The target is a phosphate transport regulator from Pseudokineococcus: MRLRPRSQGSFPVLFGRVAGSVLAGAQVLAELLGGPAAARPALLARLVEAEHDADDAVHLVARRLTSTFGPPFARRDVQHLAQALDTCLDEITATARLVVVHRLETLPREVVDVAQVLVRQAELTVAAMPRVEQADRLAEYWVEVNRLDNRASEVLLGLRATTLDLAEQSGDLVRALRLRDVVERLEAATAAFERLAHVVETIALVEP

The starting binder is a nanobody, numbered sequentially along its chain: EVQLVESGGGLVQAGGSLRLSCVASGITLSSKVLAWYRQPPGNERDWVATIVNDVTDYADSVKGRFTVSRDNAKNTLYLQMNSLEPEDTATYYCWDFTSNIWGQGTLVTVSS

Predicted structure:
Amino acid sequence: MRLRPRSQGSFPVLFGRVAGSVLAGAQVLAELLGGPAAARPALLARLVEAEHDADDAVHLVARRLTSTFGPPFARRDVQHLAQALDTCLDEITATARLVVVHRLETLPREVVDVAQVLVRQAELTVAAMPRVEQADRLAEYWVEVNRLDNRASEVLLGLRATTLDLAEQSGDLVRALRLRDVVERLEAATAAFERLAHVVETIALVEP
Amino acid sequence: EVQLVESGGGLVQAGGSLRLSCVASGITLSSKVLAWYRQPPGNERDWVATIVNDVTDYADSVKGRFTVSRDNAKNTLYLQMNSLEPEDTATYYCWDFTSNIWGQGTLVTVSS
Repeated sequence: MRLRPRSQGSFPVLFGRVAGSVLAGAQVLAELLGGPAAARPALLARLVEAEHDADDAVHLVARRLTSTFGPPFARRDVQHLAQALDTCLDEITATARLVVVHRLETLPREVVDVAQVLVRQAELTVAAMPRVEQADRLAEYWVEVNRLDNRASEVLLGLRATTLDLAEQSGDLVRALRLRDVVERLEAATAAFERLAHVVETIALVEP
Repeated sequence: EVQLVESGGGLVQAGGSLRLSCVASGITLSSKVLAWYRQPPGNERDWVATIVNDVTDYADSVKGRFTVSRDNAKNTLYLQMNSLEPEDTATYYCWDFTSNIWGQGTLVTVSS
């Protein structure tokens, strides 16, 4: 058995693991929403695997925090950061589950567009985690995540209007309600990334 | 059987250059987020560089001297290291964030 010279995980490495799982989940969600409905159960299973990987890494953060004499920044902020990362993936998974459970075969383009916004927010998050101990250098990160949240909110507002038009024109109220639920989950997902970016901004304001 | 294999390490005099390669099998590196880390003797792994799609970022200690790039046709991540200093002596690892796969490392030794 060859020994791998892996760290047990400094906090930035562990945050990177959680963020990597969040990105994997966002990518699977984008594929799930943008692809054929027949592929969705298998893609949901892959997303649940990413969620399990993230849970493991969050658990390691918590264990290391209890055994560490000098964490890189306040213990409360370490916990908030790990929880905020986990919440992003939870909302991504909840969105995918909803689409599968409701059997929504076709999805409006706006849903796919917002999924790509989530992927971009996750990419920015992965890129930020190696520098989280130098959060004062991450202003471009939280500014861009917030800009992306605003863009997603604008797209989803338009989709809410389109969903109401669909209900009026077709009489298919069940589809309209199911799409509204998807919009609400997507709003929650982009808001989770914005709150995560705010945790990083808060760390920057305290740490110098 | 996903594997990342680093190569290109060796002994070099201060001021010299090396190019490290990280070749992937069982996974396509065109997919996304890769990093270089290094572990100096007796220390924890330190972040060196990250590439997200085509956007790169570097640790302050290597900025301007190191360049990360990738060649999707060869499924390979590169680290070009110039103006090497003894403080750059470490085992260098590549990491695929989304699969959480590390390579096995390649040793770089920079002599005075």

All structures here are computed, and each outcome reflects a prediction about the interface rather than a measured affinity.

Would T98N be worth keeping, given that the binder's T98, in CDR3, rests against the target's L23 and A24? No, predicted binding declines relative to the parent, the best design so far and at present the starting one. The variant finds no reliable pose. Losing threonine's methyl group may weaken this nonpolar contact, at least with these neighbours.

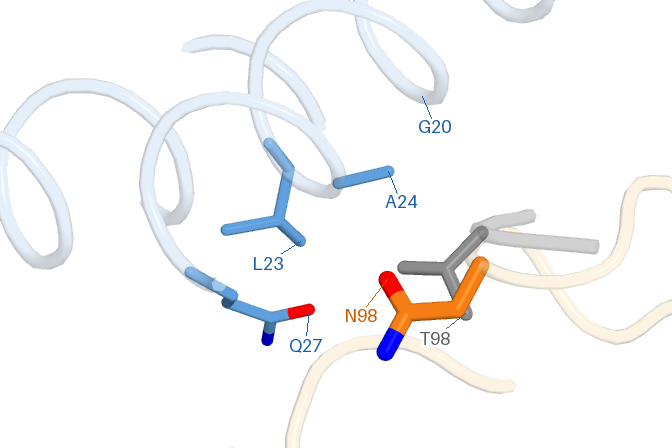
T98N is shown near target G20, L23, A24 and Q27, with the old side chain gray, the new one orange and target residues blue. In every panel, a dashed line is a polar contact in that particular model; only those that persist from model to model count as bonds in the text.

In CDR2, the binder's D57 forms a salt bridge with target R131. Is binding preserved, improved or reduced by D57R? It is predicted to be reduced. No dependable pose emerges, plausibly because an attraction gives way to two positive charges facing each other.

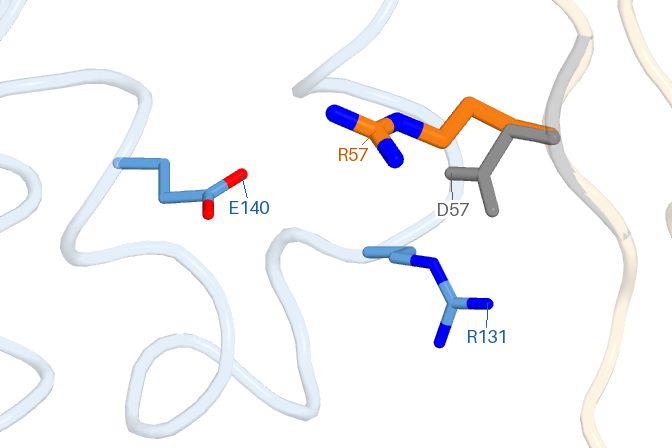
D57R is overlaid on the parent's pose beside target R131 and E140.

Does D57E, which keeps the negative charge opposite target R131, impair binding? Yes, modelled binding suffers, and the placement is uncertain. Glutamate is one carbon longer than aspartate, so the salt bridge may depend on reach as well as charge.

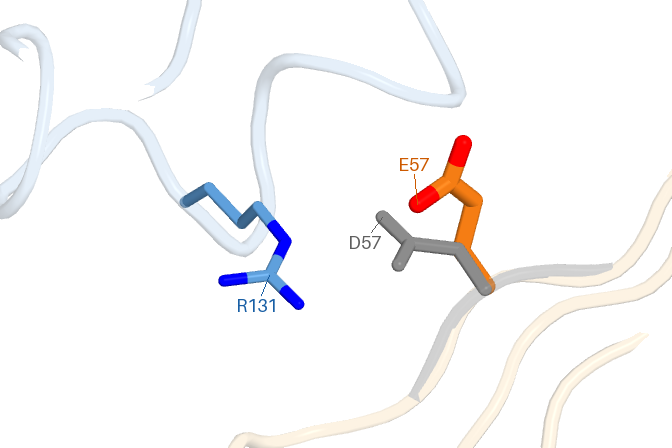
D57E is overlaid on the parent's pose beside target R131.

Can K32P+V33I+T50S+N53K be regarded as beneficial? In CDR1, K32 grazes target Q27 and V33 sits against L23 and V126; in CDR2, T50 brushes P130 and N53 hydrogen-bonds to E123. No, the set is predicted to be detrimental, leaving no settled pose. Proline could distort the loop or isoleucine crowd the helices, but this step cannot separate the edits.

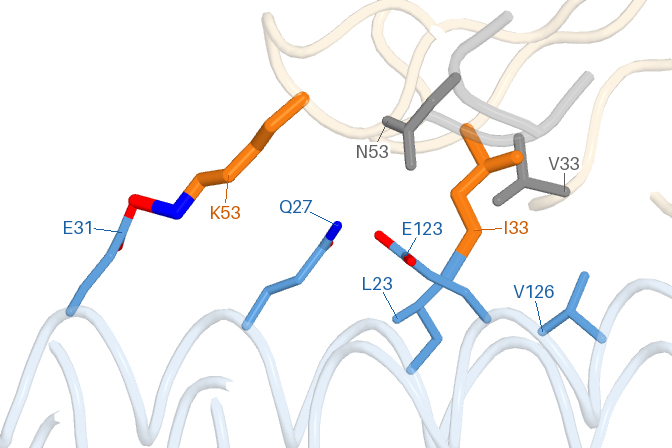
V33I and N53K appear with target L23, Q27, E31, E123 and V126.

Does K32Y+D57H+Y58A+T98N loosen the binder's hold? It alters the light touch on target Q27, the salt bridge and Y58's backbone hydrogen bond to R131, and the packing on L23 and A24. Yes, the computed hold is weaker, with no trustworthy pose. Histidine lacks aspartate's charge, and T98N has already lost ground alone, so several causes are possible.

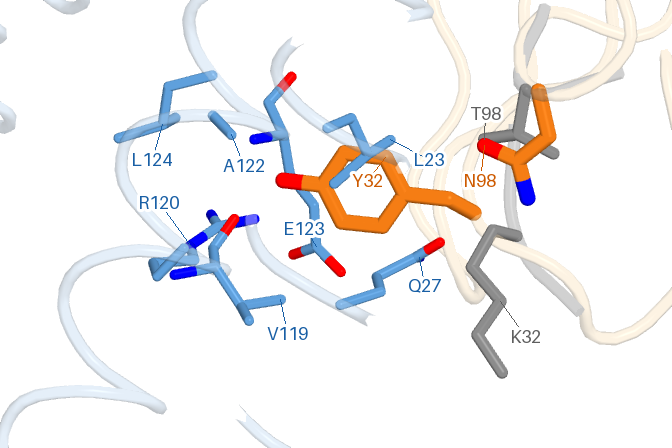
T98N and K32Y are overlaid on the parent's pose near target L23, Q27, R120 and E123.

What is the expected affinity change for V33L, where the binder's valine meets target L23 and V126? A decrease. The model cannot place this variant with confidence. Leucine is just as nonpolar but longer, which suggests that there is little spare room against these helices.

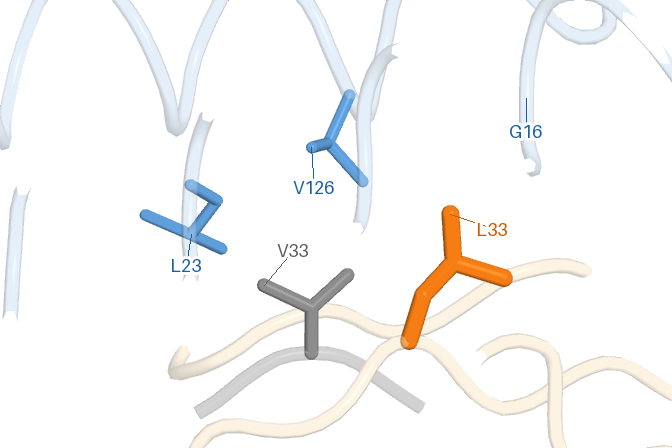
V33L appears with target G16, L23 and V126.

Would S31T+K32R+F97L+N100D be worth adopting? S31 has no lasting contact and K32 skims target Q27, while in CDR3, F97 lies on G16 and V126 and N100 on R17. No, predicted binding falls, and the pose is unresolved. Leucine may cover the surface at G16 less well than a flat ring, though any of the edits could contribute.

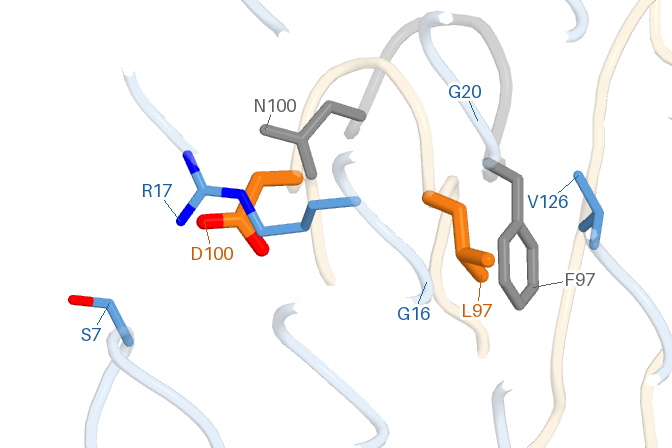
F97L and N100D appear with target S7, G16, R17, G20 and V126.

The binder's V52, in CDR2, leans on target E123. Does V52N preserve, improve or reduce binding? It reduces it, by prediction, and no clear pose results. A polar amide might seem to suit a glutamate, but valine's compact, branched shape may matter more here.

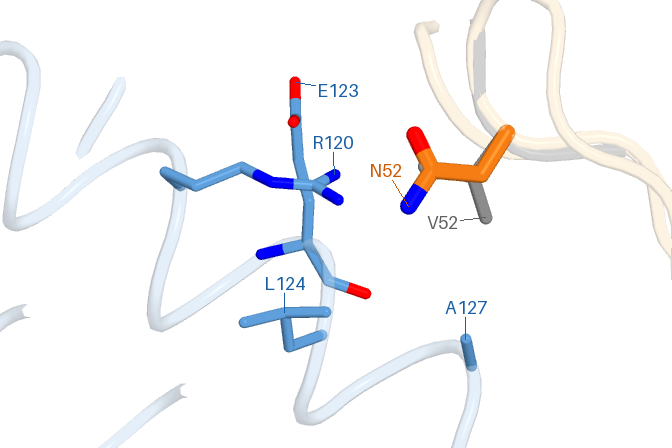
V52N is overlaid on the parent's pose near target R120, E123, L124 and A127.

Does Y58D impair binding, when the binder's Y58 hydrogen-bonds to target R131 through the backbone? Yes, binding is predicted to worsen, without a convincing pose. That contact does not explain the result, since aspartate offers the same backbone atoms. Perhaps the ring helps hold this stretch in shape.

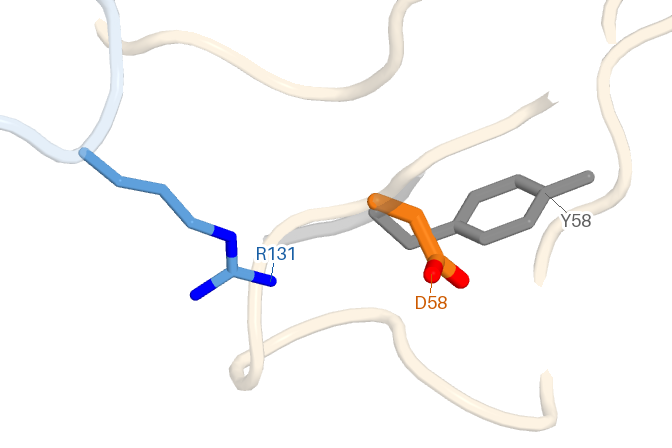
Y58D is overlaid on the parent's pose beside target R131.

Is T50L+D57E+T98L+N100D beneficial? The old residues touch, respectively, target P130 (lightly), R131, L23 with A24, and R17. No, it is computed to be detrimental, and the binder has no assured placement. D57E is unfavorable by itself and may suffice to explain this, so little can be said of the leucines or the new acid near R17.

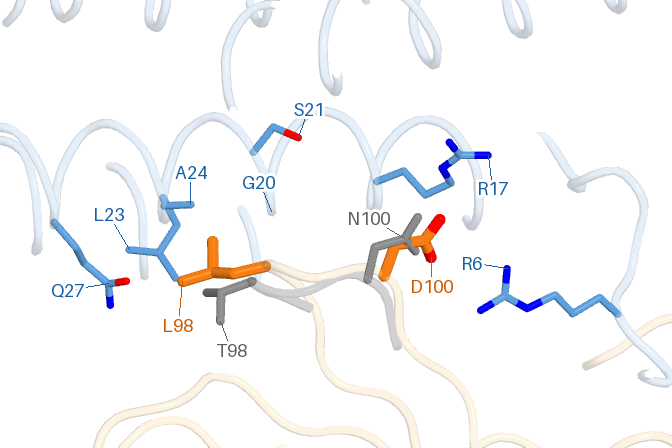
T98L and N100D are overlaid on the parent's pose near target R17, L23 and A24.

Does V33P+T50P+T98P+N100K reduce the hold? These positions meet target L23 and V126, the edge of P130, L23 and A24, and R17, in that order. Yes, the modelled hold is reduced, with no firm pose. Prolines restrict the backbone and remove its hydrogen-bond donors, and lysine may repel R17, but no single cause is isolated.

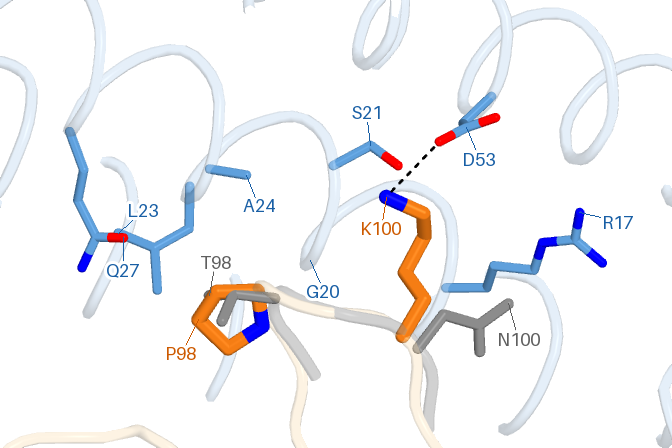
T98P and N100K appear with target R17, G20, S21, L23 and A24.

What affinity change is expected from V52L, at the valine resting on target E123? A decrease, with the pose left in doubt. Since both a polar replacement and a larger nonpolar one fare worse, shape seems to count for more than hydrophobicity alone.

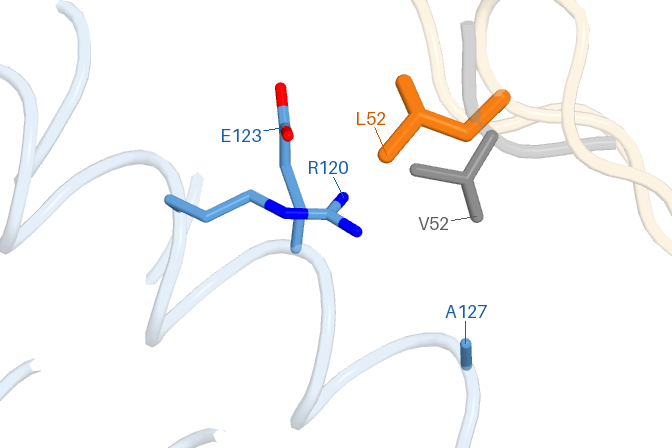
V52L is overlaid on the parent's pose near target R120, E123 and A127.

If F97R replaced the ring lying on target G16 and V126, would it be worth keeping? No, predicted binding declines, and no credible pose is found. Glycine leaves an open patch on a helix that a flat ring can cover, whereas arginine would probably bury a charge there without a partner.

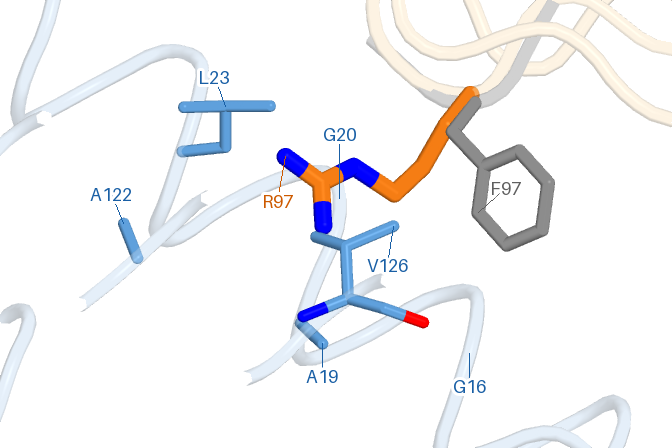
F97R is overlaid on the parent's pose near target G16, A19, G20, L23 and V126.

Is binding preserved, improved or reduced following N53G+V55I+F97Y+T98N? Beforehand, N53 hydrogen-bonds to target E123, V55 in CDR2 has no steady partner, F97 covers G16 and V126, and T98 meets L23 and A24. Predicted binding is greatly improved, and this variant becomes the parent, carrying all four edits forward.

The pose shifts. G53 only grazes E123, but I55 now nestles against target R120, E123, L124 and A127. Y97 keeps the ring on G16 and V126, while N98 touches G20 and hydrogen-bonds to S21. The binder's D54 gains a salt bridge to R120, its R45 and W102 reach S7, and its E44 loses a salt bridge to R64. Glycine's flexibility may let CDR2 settle so that isoleucine finds a nonpolar patch, though no edit can take the credit alone. T98N, unfavorable by itself, is evidently tolerated in this company.

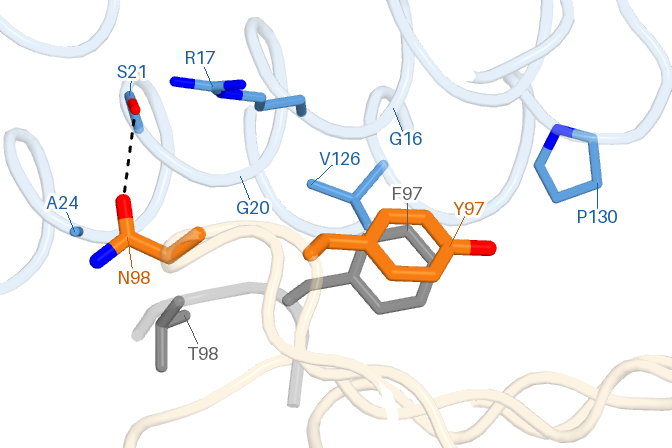
F97Y and T98N appear with target G16, R17, G20, S21, A24 and V126.

Does V52F+G53A+D54E+Y97H impair binding? In the new parent, V52 contacts target E123 and V126, G53 skirts E123, D54 pairs with R120 while lying near the like-charged E123, and Y97 covers G16 and V126. Yes, modelled binding is severely impaired, and no reliable pose remains. Every CDR2 edit adds bulk, which may crowd the helix, and histidine is a smaller, more polar ring; their shares cannot be separated.

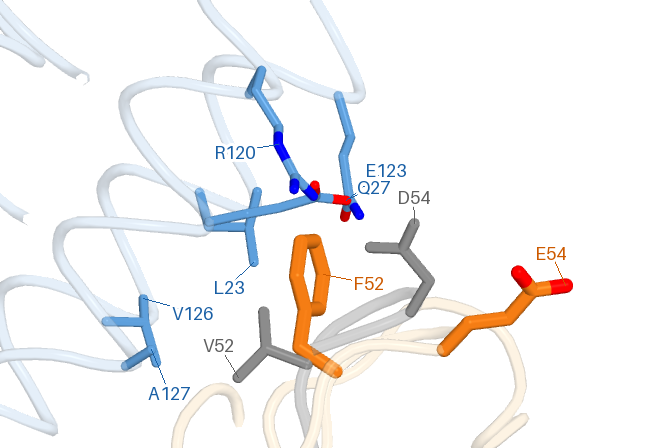
V52F and D54E are overlaid on the parent's pose near target R120, E123, V126 and A127.

Can V33A be regarded as beneficial, now that the binder's V33 touches just target V126? Yes, the predicted benefit is large, and the edit is kept. A33 still meets V126, the binder's S31 gains a backbone hydrogen bond to Q27, and W102 leaves S7. The smaller side chain may let CDR1 approach more closely, consistent with the decline seen for leucine in the earlier parent.

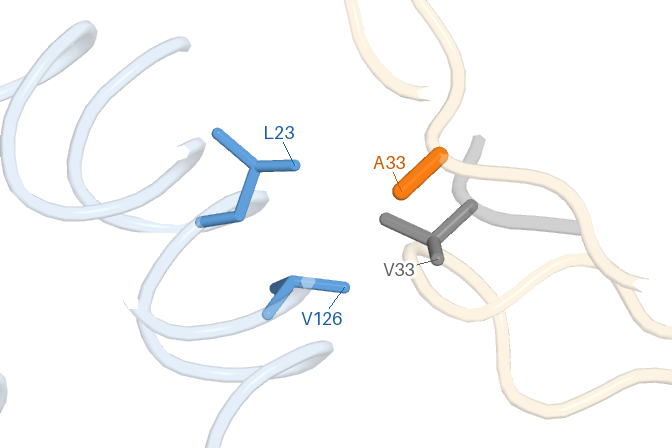
V33A appears with target L23 and V126.

The best design overall carries V33A+N53G+V55I+F97Y+T98N, has a confidently modelled interface and is predicted to bind far better than the start: EVQLVESGGGLVQAGGSLRLSCVASGITLSSKALAWYRQPPGNERDWVATIVGDITDYADSVKGRFTVSRDNAKNTLYLQMNSLEPEDTATYYCWDYNSNIWGQGTLVTVSS

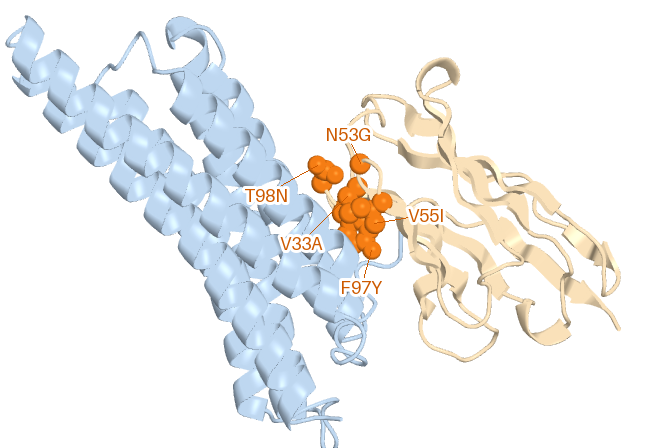
The whole final complex shows the target in pale blue and the binder in pale orange, with side chains that differ from the start as orange spheres.

The predictions favor a binder that fits closely against the target's helices. That means a small alanine at binder position 33 and a large aromatic ring at 97, both against target V126, with the ring also covering G16, and a compact valine at 52 against E123. Isoleucine at 55, on R120, L124 and A127, is favored as part of a set with G53, Y97 and N98, the last of which ends up touching L23 and hydrogen-bonding to Q27. Binder Y37 and W95 cover V13, W95 and N100 meet R17, and W47 lies on P130 and R131, although the aromatic residues among these are never varied.

The modelled charge pairs use short acids: binder D54 for target R120, D57 for R131, and D60 for R131 and R137, with Y58 retained alongside. The predictions argue against leucine at 33 or 52, asparagine at 52, a longer or positive side chain at 57, aspartate at 58, arginine at 97, and asparagine at 98 without its accompanying edits.